Side-chain swaps in a minibinder against an Akkermansia protein-tyrosine-phosphatase

A tryptophan on a surface loop is the most distinctive residue of this site on a protein-tyrosine-phosphatase from Akkermansia. The binder has 74 residues and meets the site with two helices and the loop between them. All structures and changes in binding are computed, not measured.

Target sequence: MTQRKHILFICTGNTCRSPMAEGLFRKLSAHHPEWQAGSAGTAAWPGQAASPETLHVLREHGVNLSSHESRPVTDELMKNATDVYAMTESHLAALLANFPEHADKVRLVTCYTGNRGIADPIGCGQTAYNNVARQLTTAIQAIIARMEQQE

Starting binder: SEALLRLFEAFERRFAAEQRFFGDRFKRQGVRYSQAGSDALSPENRLMAALHELMVRFYWSTRYRLKRLIRAAA

Predicted starting complex, target first:
Amino acid sequence: MTQRKHILFICTGNTCRSPMAEGLFRKLSAHHPEWQAGSAGTAAWPGQAASPETLHVLREHGVNLSSHESRPVTDELMKNATDVYAMTESHLAALLANFPEHADKVRLVTCYTGNRGIADPIGCGQTAYNNVARQLTTAIQAIIARMEQQE
Amino acid sequence: SEALLRLFEAFERRFAAEQRFFGDRFKRQGVRYSQAGSDALSPENRLMAALHELMVRFYWSTRYRLKRLIRAAA
């Protein structure tokens, strides 16, 4: 039986990139029902829904995240996560500086594809969110492949 | 170092309370996170968004310093 995984995705507001990553991970890892995913933000306004553009993208992938409520990253979330993925190098640096005890499980979301992170789509229209979804899909597929290799 | 841990816990509780204050206010006002830098916000909501940003910056800087002090005392 595979090992327990609680994957935590981090962006700034927890309304766009990180909820999108959470939903895409659940879809792409559906054959691993024991793997769980969540998301949080470094400057979240608690209780916000995922953005309409994020919800739209996820629905096109068969994912309903309409119940999402944005939340700040906390010690409890970091402690309970087995792996933490930051959307940008700036998010990664903030997590490493403020959660040094968890440094071994914090990585850039694009770390297995050689890219430098995922740009913020806010204010850039639906096409930008679709581009983020493609980038996240590639990054998350690489994460899942690595996790399957480690089983 | 027990005093530092109690200070850190109190700091965390205070931040959580402040976050709930801002979250509840933005929710009641129908303000989305994506509008934080927008001219569409009322002057009051623009001020609240700016105050939230300042509070979050203060939180991370102070948290970093407290974590360093706690590690140094361990």

In the starting model, binder Phe26, Val31, Tyr33, Ala36, Ala49 and His52 surround target Trp45. Further along helix 2, binder Trp60, Arg63, Tyr64 and Lys67 face a patch that includes target Asp75, Asn98, Phe99 and Glu101. Each round makes one or two swaps in the reference, the best binder so far, and is judged against it.

Round 1 tests Y33N+Y64H. Binder Tyr33 rests against target Gly13, Trp45 and Ile122, while binder Tyr64 touches target Ala97 and hydrogen-bonds through its backbone to Asn98. The prediction for the pair is impaired binding, and it is dropped. Binder Asn33 hydrogen-bonds to target Trp45 but leaves Gly13 and Ile122, and binder His64 shifts to target Pro100. Lost aromatic packing is a plausible cause, though neither swap is isolated.

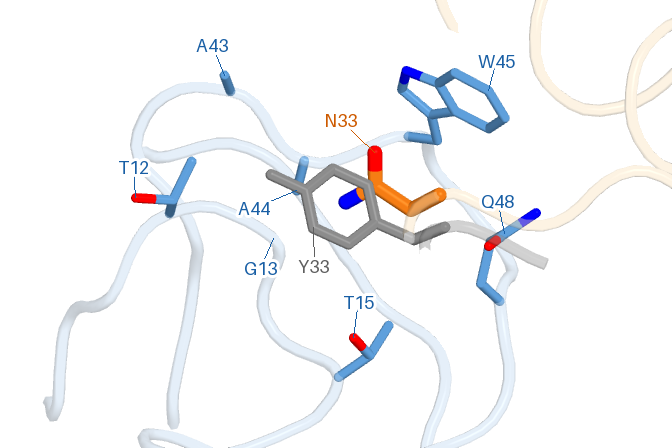
Y33N, with the old side chain gray, the new one orange and target residues, including Gly13, Trp45 and Gln48, blue. Each close-up shows one of several predicted models, with close polar atoms joined by dashes; the discussion ignores those that don't recur across predictions.

Round 2 tests V31F. Binder Val31 lies against target Trp45, with a backbone hydrogen bond to Gln48. Predicted affinity falls sharply, and the reference stands. No reliable complex emerges, perhaps because a phenyl ring is too large for the space beside the tryptophan.

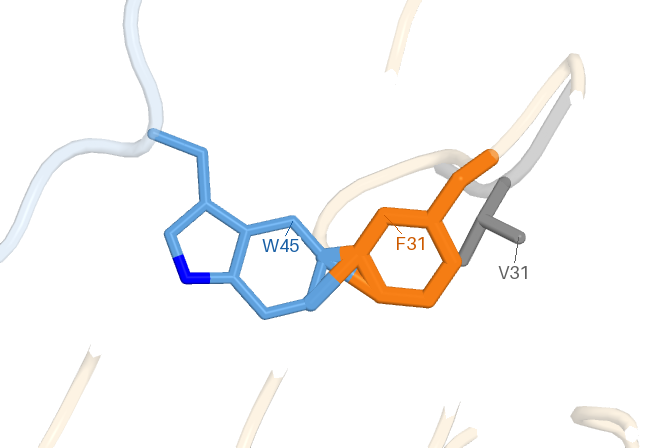
V31F beside target Trp45.

Round 3 tests E12A+K27D in helix 1. Binder Glu12 sits near the like-charged target Asp75, and binder Lys27 grazes target Gly47. Together the swaps severely compromise predicted affinity and are discarded. The binding pose is uncertain, so contacts cannot show which is responsible.

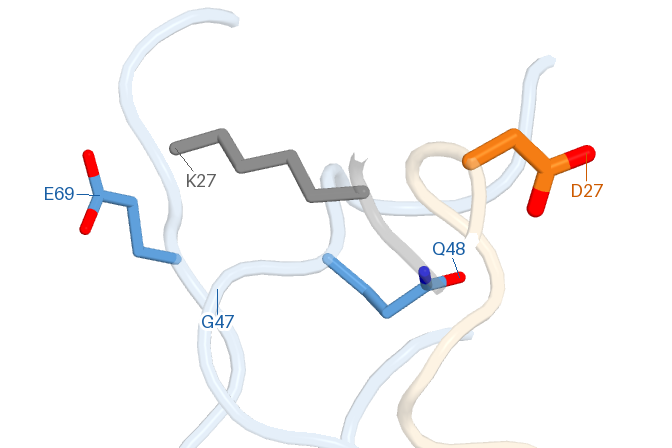
K27D laid onto the earlier design's pose, with target Gly47, Gln48 and Glu69.

Round 4 tests R32E, at a binder loop arginine that only brushes target Trp45 and Gln48. The swap is computed to be affinity-reducing and is not kept. The glutamate makes equally faint contact, while binder Tyr64 loses its hydrogen bond to target Asn98. The local contacts do not explain the decline.

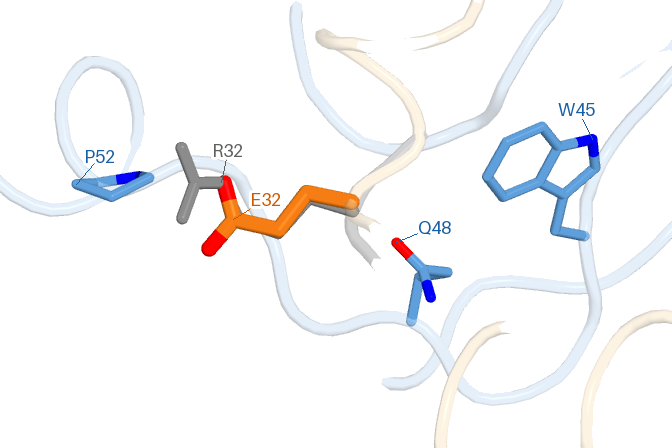
R32E with target Trp45, Gln48 and Pro52.

Round 5 tests A40D, at a binder loop position with no lasting target contact. Introducing it increases predicted affinity, and the variant becomes the reference. The aspartate makes no steady contact either, and none is gained elsewhere. An effect on loop conformation or overall charge is possible, but the interface offers no explanation.

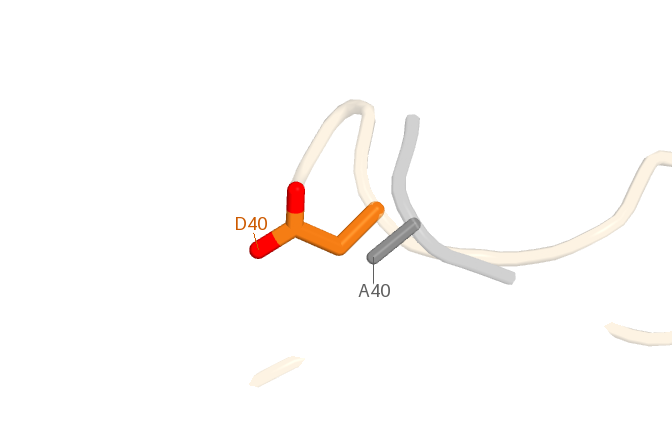
A40D, with no target residue close enough to draw.

Round 6 tests Q19V+V56I. Binder Gln19 hydrogen-bonds to the backbone of target Ala44 and touches Pro46, and binder Val56 meets target Ala43. Modelled binding deteriorates greatly, and the pair is dropped. Both new side chains reach target Pro72, but the glutamine's hydrogen bond disappears, as does the one from binder His52 to target Trp45. Binder Tyr33 also loses packing. Added nonpolar contact apparently cannot repay these losses.

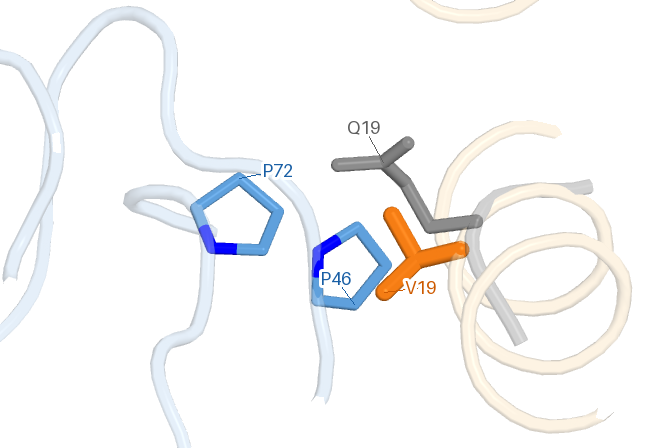
Q19V with target Pro46 and Pro72, the old binder laid onto the new pose.

Round 7 tests S34E, at a binder loop serine that just reaches target Ile122. The prediction is an improvement, and the swap joins A40D in the reference. The glutamate hydrogen-bonds to target Thr15 and lies against Cys16, Ser51 and Ile122. Its length probably carries a hydrogen-bond acceptor to a surface that serine cannot reach.

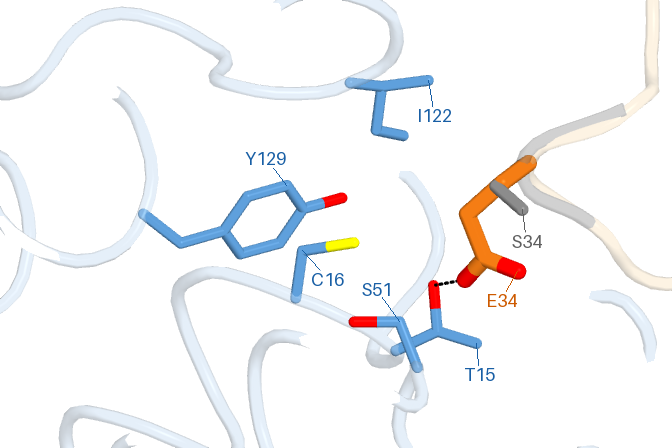
S34E with target Thr15, Cys16, Ser51 and Ile122.

Round 8 tests R32K+K67L. Binder Arg32 now rests on target Pro52, and binder Lys67 forms a salt bridge with target Glu101. Expected affinity falls relative to the reference, which is retained. Both interactions vanish, and the leucine only skims target Asn98. Either loss could account for the result.

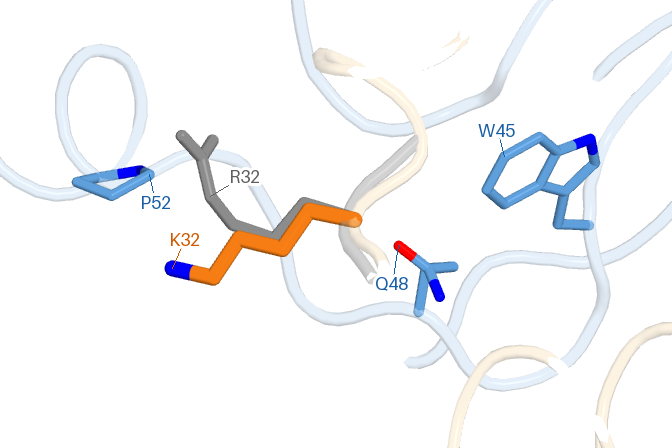
R32K with target Trp45, Gln48 and Pro52.

Round 9 tests R71L near the end of helix 2, where the arginine grazes target Pro100. Predicted affinity is essentially conserved, and the reference is unchanged. Leucine makes the same marginal contact, which suggests that this position contributes little.

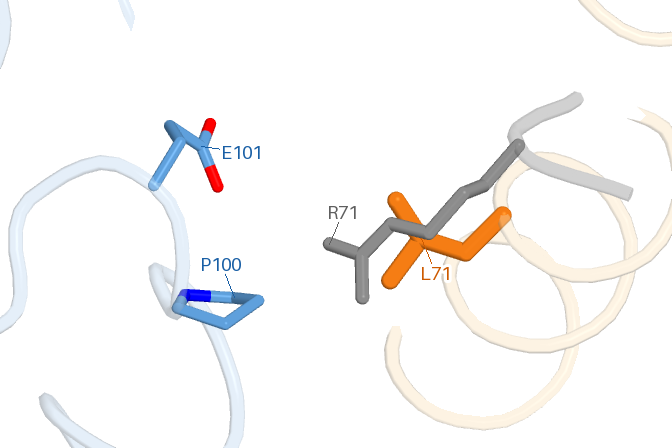
R71L with target Pro100 and Glu101.

Round 10 tests G23V+K67Y. Binder Gly23 lies just within reach of target Pro46, and binder Lys67 pairs with target Glu101. The combination is computed to be strongly affinity-reducing and is set aside. The valine settles against target Pro46 and the tyrosine against Pro100 and Glu101. The missing salt bridge may matter, as may new bulk where helix 1 approaches the target.

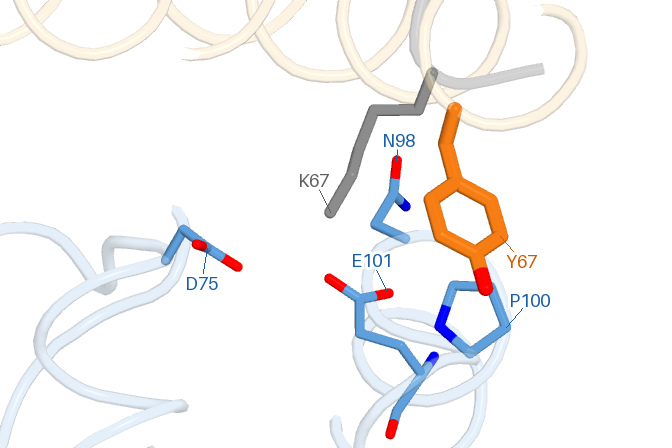
K67Y with target Asp75, Asn98, Pro100 and Glu101.

Round 11 tests F26Y+R63V. Binder Phe26 flanks target Trp45. Binder Arg63 forms a salt bridge with target Asp75, hydrogen-bonds to the Asn98 backbone and touches Phe99. The swaps greatly decrease predicted affinity and are rejected. No dependable pose is found. Valine cannot make the arginine's polar interactions, a likely cost, although the added hydroxyl may also interfere.

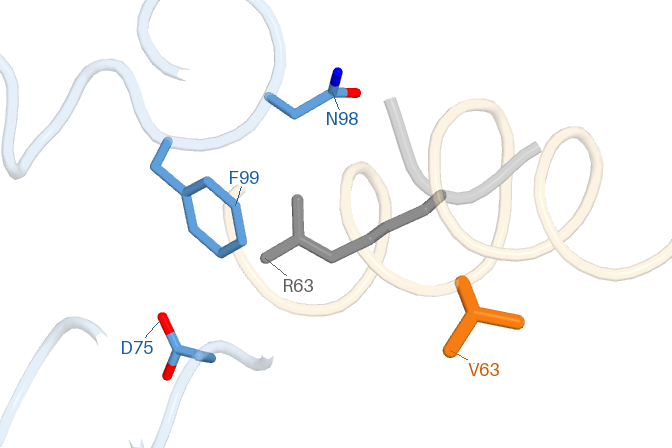
R63V with target Asp75, Asn98 and Phe99.

Round 12 tests E12M, replacing the binder glutamate near target Asp75. Modelled binding deteriorates steeply, and the reference stays. The variant has no well-defined pose. Both variants that remove this apparent repulsion fare badly, so the glutamate may serve a role that its contacts do not reveal.

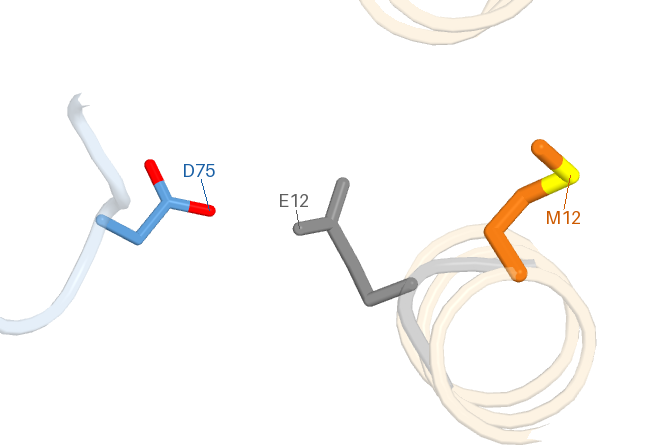
E12M laid onto the earlier design's pose, with target Asp75.

Round 13 tests W60L. Binder Trp60 hydrogen-bonds to the backbone of target Thr42 and sits against Val73, Asn98 and Phe99. A large impairment is predicted, and the swap is dropped. Leucine keeps only target Asn98 and Phe99, and binder Gln19 loses its bond to target Ala44. In this background, the indole's reach and hydrogen-bond donor appear to matter.

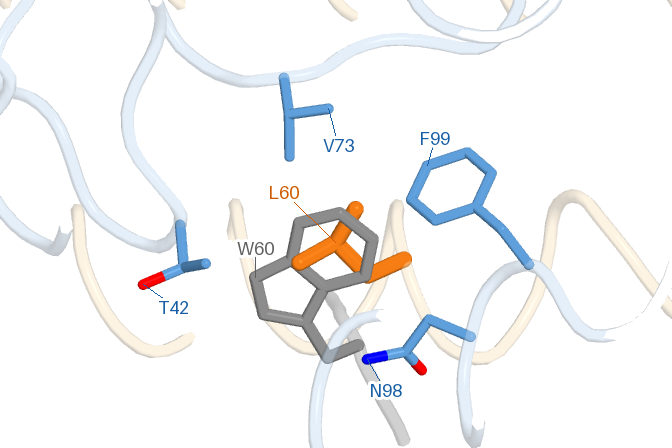
W60L with target Thr42, Val73, Asn98 and Phe99.

Round 14 tests V31L+Y33W. Both original residues touch target Trp45, and the tyrosine now also meets target Gly13, Thr15, Gln48 and Ile122. Predicted affinity falls, leaving the reference in place. The new tryptophan gains target Thr12 and Ala43 but loses Ile122, and binder Leu31 and Ala49 lose their packing with target Trp45. The larger residues may loosen the fit around that ring.

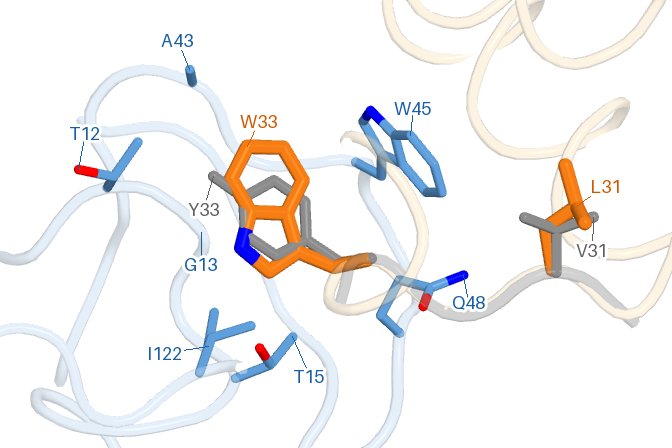
V31L+Y33W with target residues including Thr12, Ala43, Trp45 and Ile122.

Round 15 tests F8H+Y33T. Binder Phe8 lightly touches target Asp75, while binder Tyr33 spans the surface from target Trp45 to Ile122. The pair gives a badly compromised predicted affinity and is discarded. The histidine remains peripheral, and the threonine side chain retains only target Trp45. As in round 1, a small residue at position 33 seems to cover too little, though a second swap again clouds the inference.

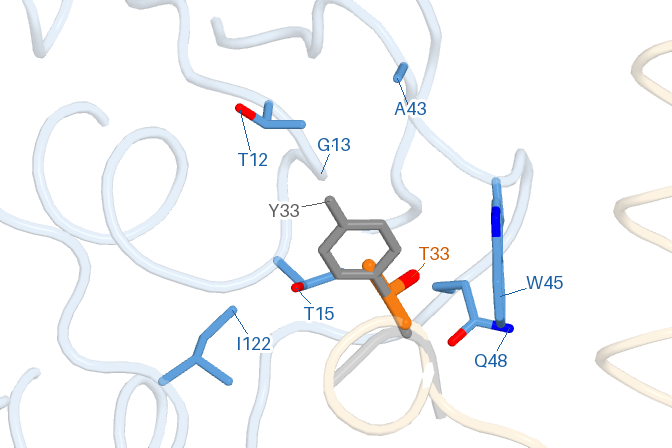
Y33T with target residues including Gly13, Trp45, Gln48 and Ile122.

Round 16 tests E34K+K67R. Binder Glu34 hydrogen-bonds to target Thr15, and binder Lys67 pairs with target Glu101. The swaps are modelled as strongly affinity-reducing and are not kept. The arginine preserves the salt bridge. Binder Lys34 forms another with target Asp120 but gives up Thr15, Cys16 and Ser51. Given round 7, losing the glutamate is the likelier cause.

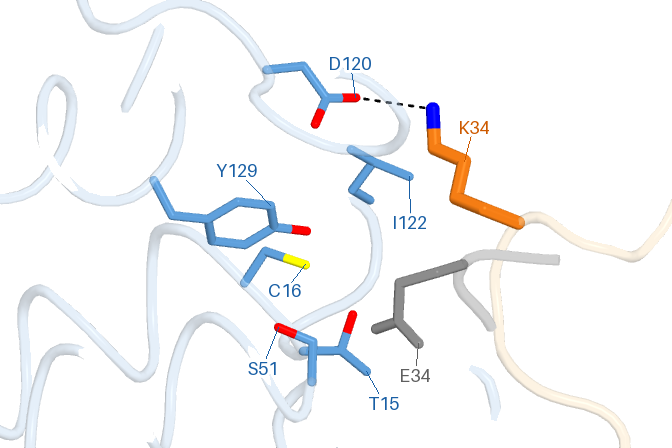
E34K with target Thr15, Cys16, Ser51 and Asp120.

Round 17 tests F11N+R25Y, at two helix 1 positions without persistent target contact. Introducing them increases predicted affinity, and both enter the reference. Neither new residue engages the target, although binder Phe15 gains target Pro72 and binder Tyr33 loses target Thr15. The helix may sit a little differently, but neither swap can be credited alone.

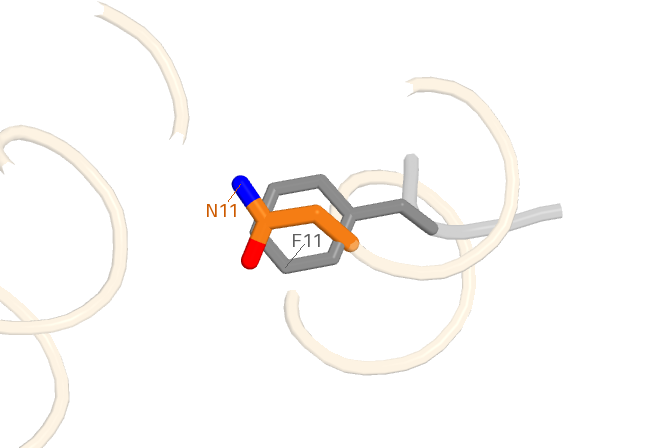
F11N, with no target residue close enough to draw.

Round 18 tests H52Y+W60L. Binder His52 hydrogen-bonds to target Trp45 and the Ala44 backbone, and binder Trp60 to the backbone of target Thr42. Predicted binding holds roughly steady, and the reference is retained. The tyrosine keeps the backbone bond and packs against target Ala44 and Trp45, while the leucine touches only Asn98. Since W60L alone is very costly, the tyrosine may compensate, though the reference has also acquired F11N+R25Y.

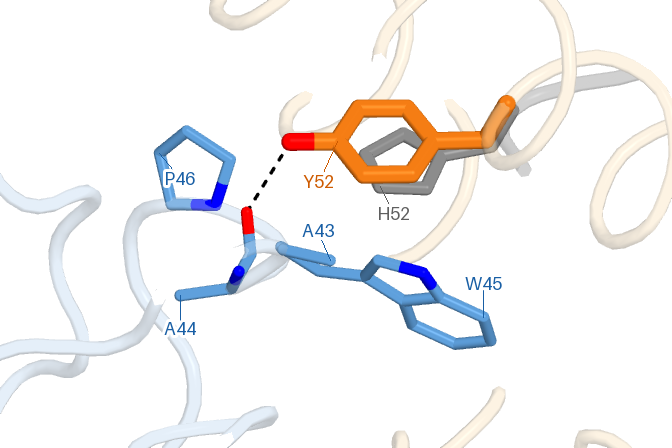
H52Y with target Ala43, Ala44, Trp45 and Pro46.

Round 19 tests V31M+R32V, at binder loop residues that contact target Trp45 and Pro52, respectively. The prediction is an impairment, and the pair is dropped. Methionine still touches the tryptophan, but valine falls short of the proline. That loss or the extra length at position 31 could be responsible.

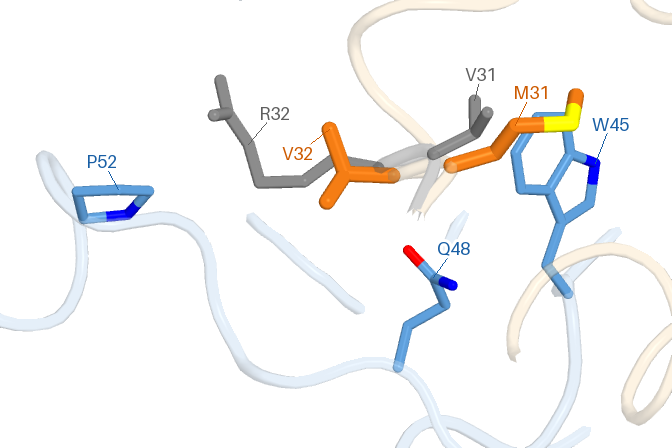
V31M+R32V with target Trp45, Gln48 and Pro52.

The best design is the reference from round 17, which carries F11N+R25Y+S34E+A40D. It is predicted to bind far better than the start, and its interface is modelled with confidence.

Final binder: SEALLRLFEANERRFAAEQRFFGDYFKRQGVRYEQAGSDDLSPENRLMAALHELMVRFYWSTRYRLKRLIRAAA

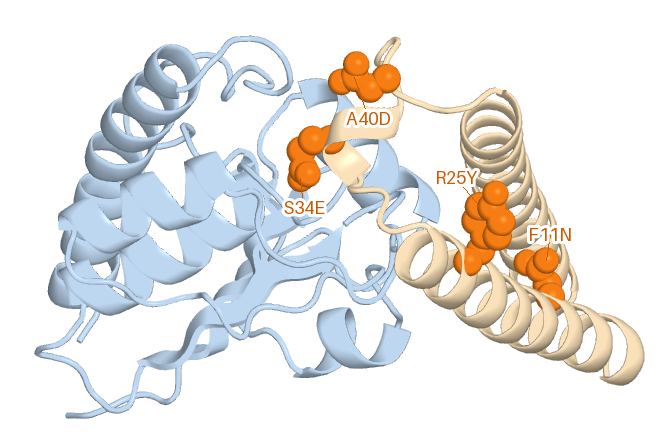
The final complex, with the target pale blue, the binder pale orange and side chains that differ from the start as orange spheres.

The predictions favor a binder that closely surrounds target Trp45, with a compact valine at position 31, aromatic rings at Phe26 and Tyr33, and histidine or possibly tyrosine at 52 bonding to the backbone of target Ala44, as binder Gln19 also does. In the binder loop, they favor Arg32 beside target Pro52 and a glutamate at 34 reaching target Thr15. On helix 2, they favor Trp60 against the patch around target Phe99, and positive charges at 63 and 67 opposite target Asp75 and Glu101, although the evidence for these charges comes from paired swaps. Binder Glu12, Asp40 and the pair of Asn11 and Tyr25 are preferred for reasons the contacts leave open. The predictions disfavor extra bulk at 31, smaller or larger replacements for Tyr33, charge reversal at 32 or 34, and, in most cases, trading a hydrogen bond or salt bridge for nonpolar contact.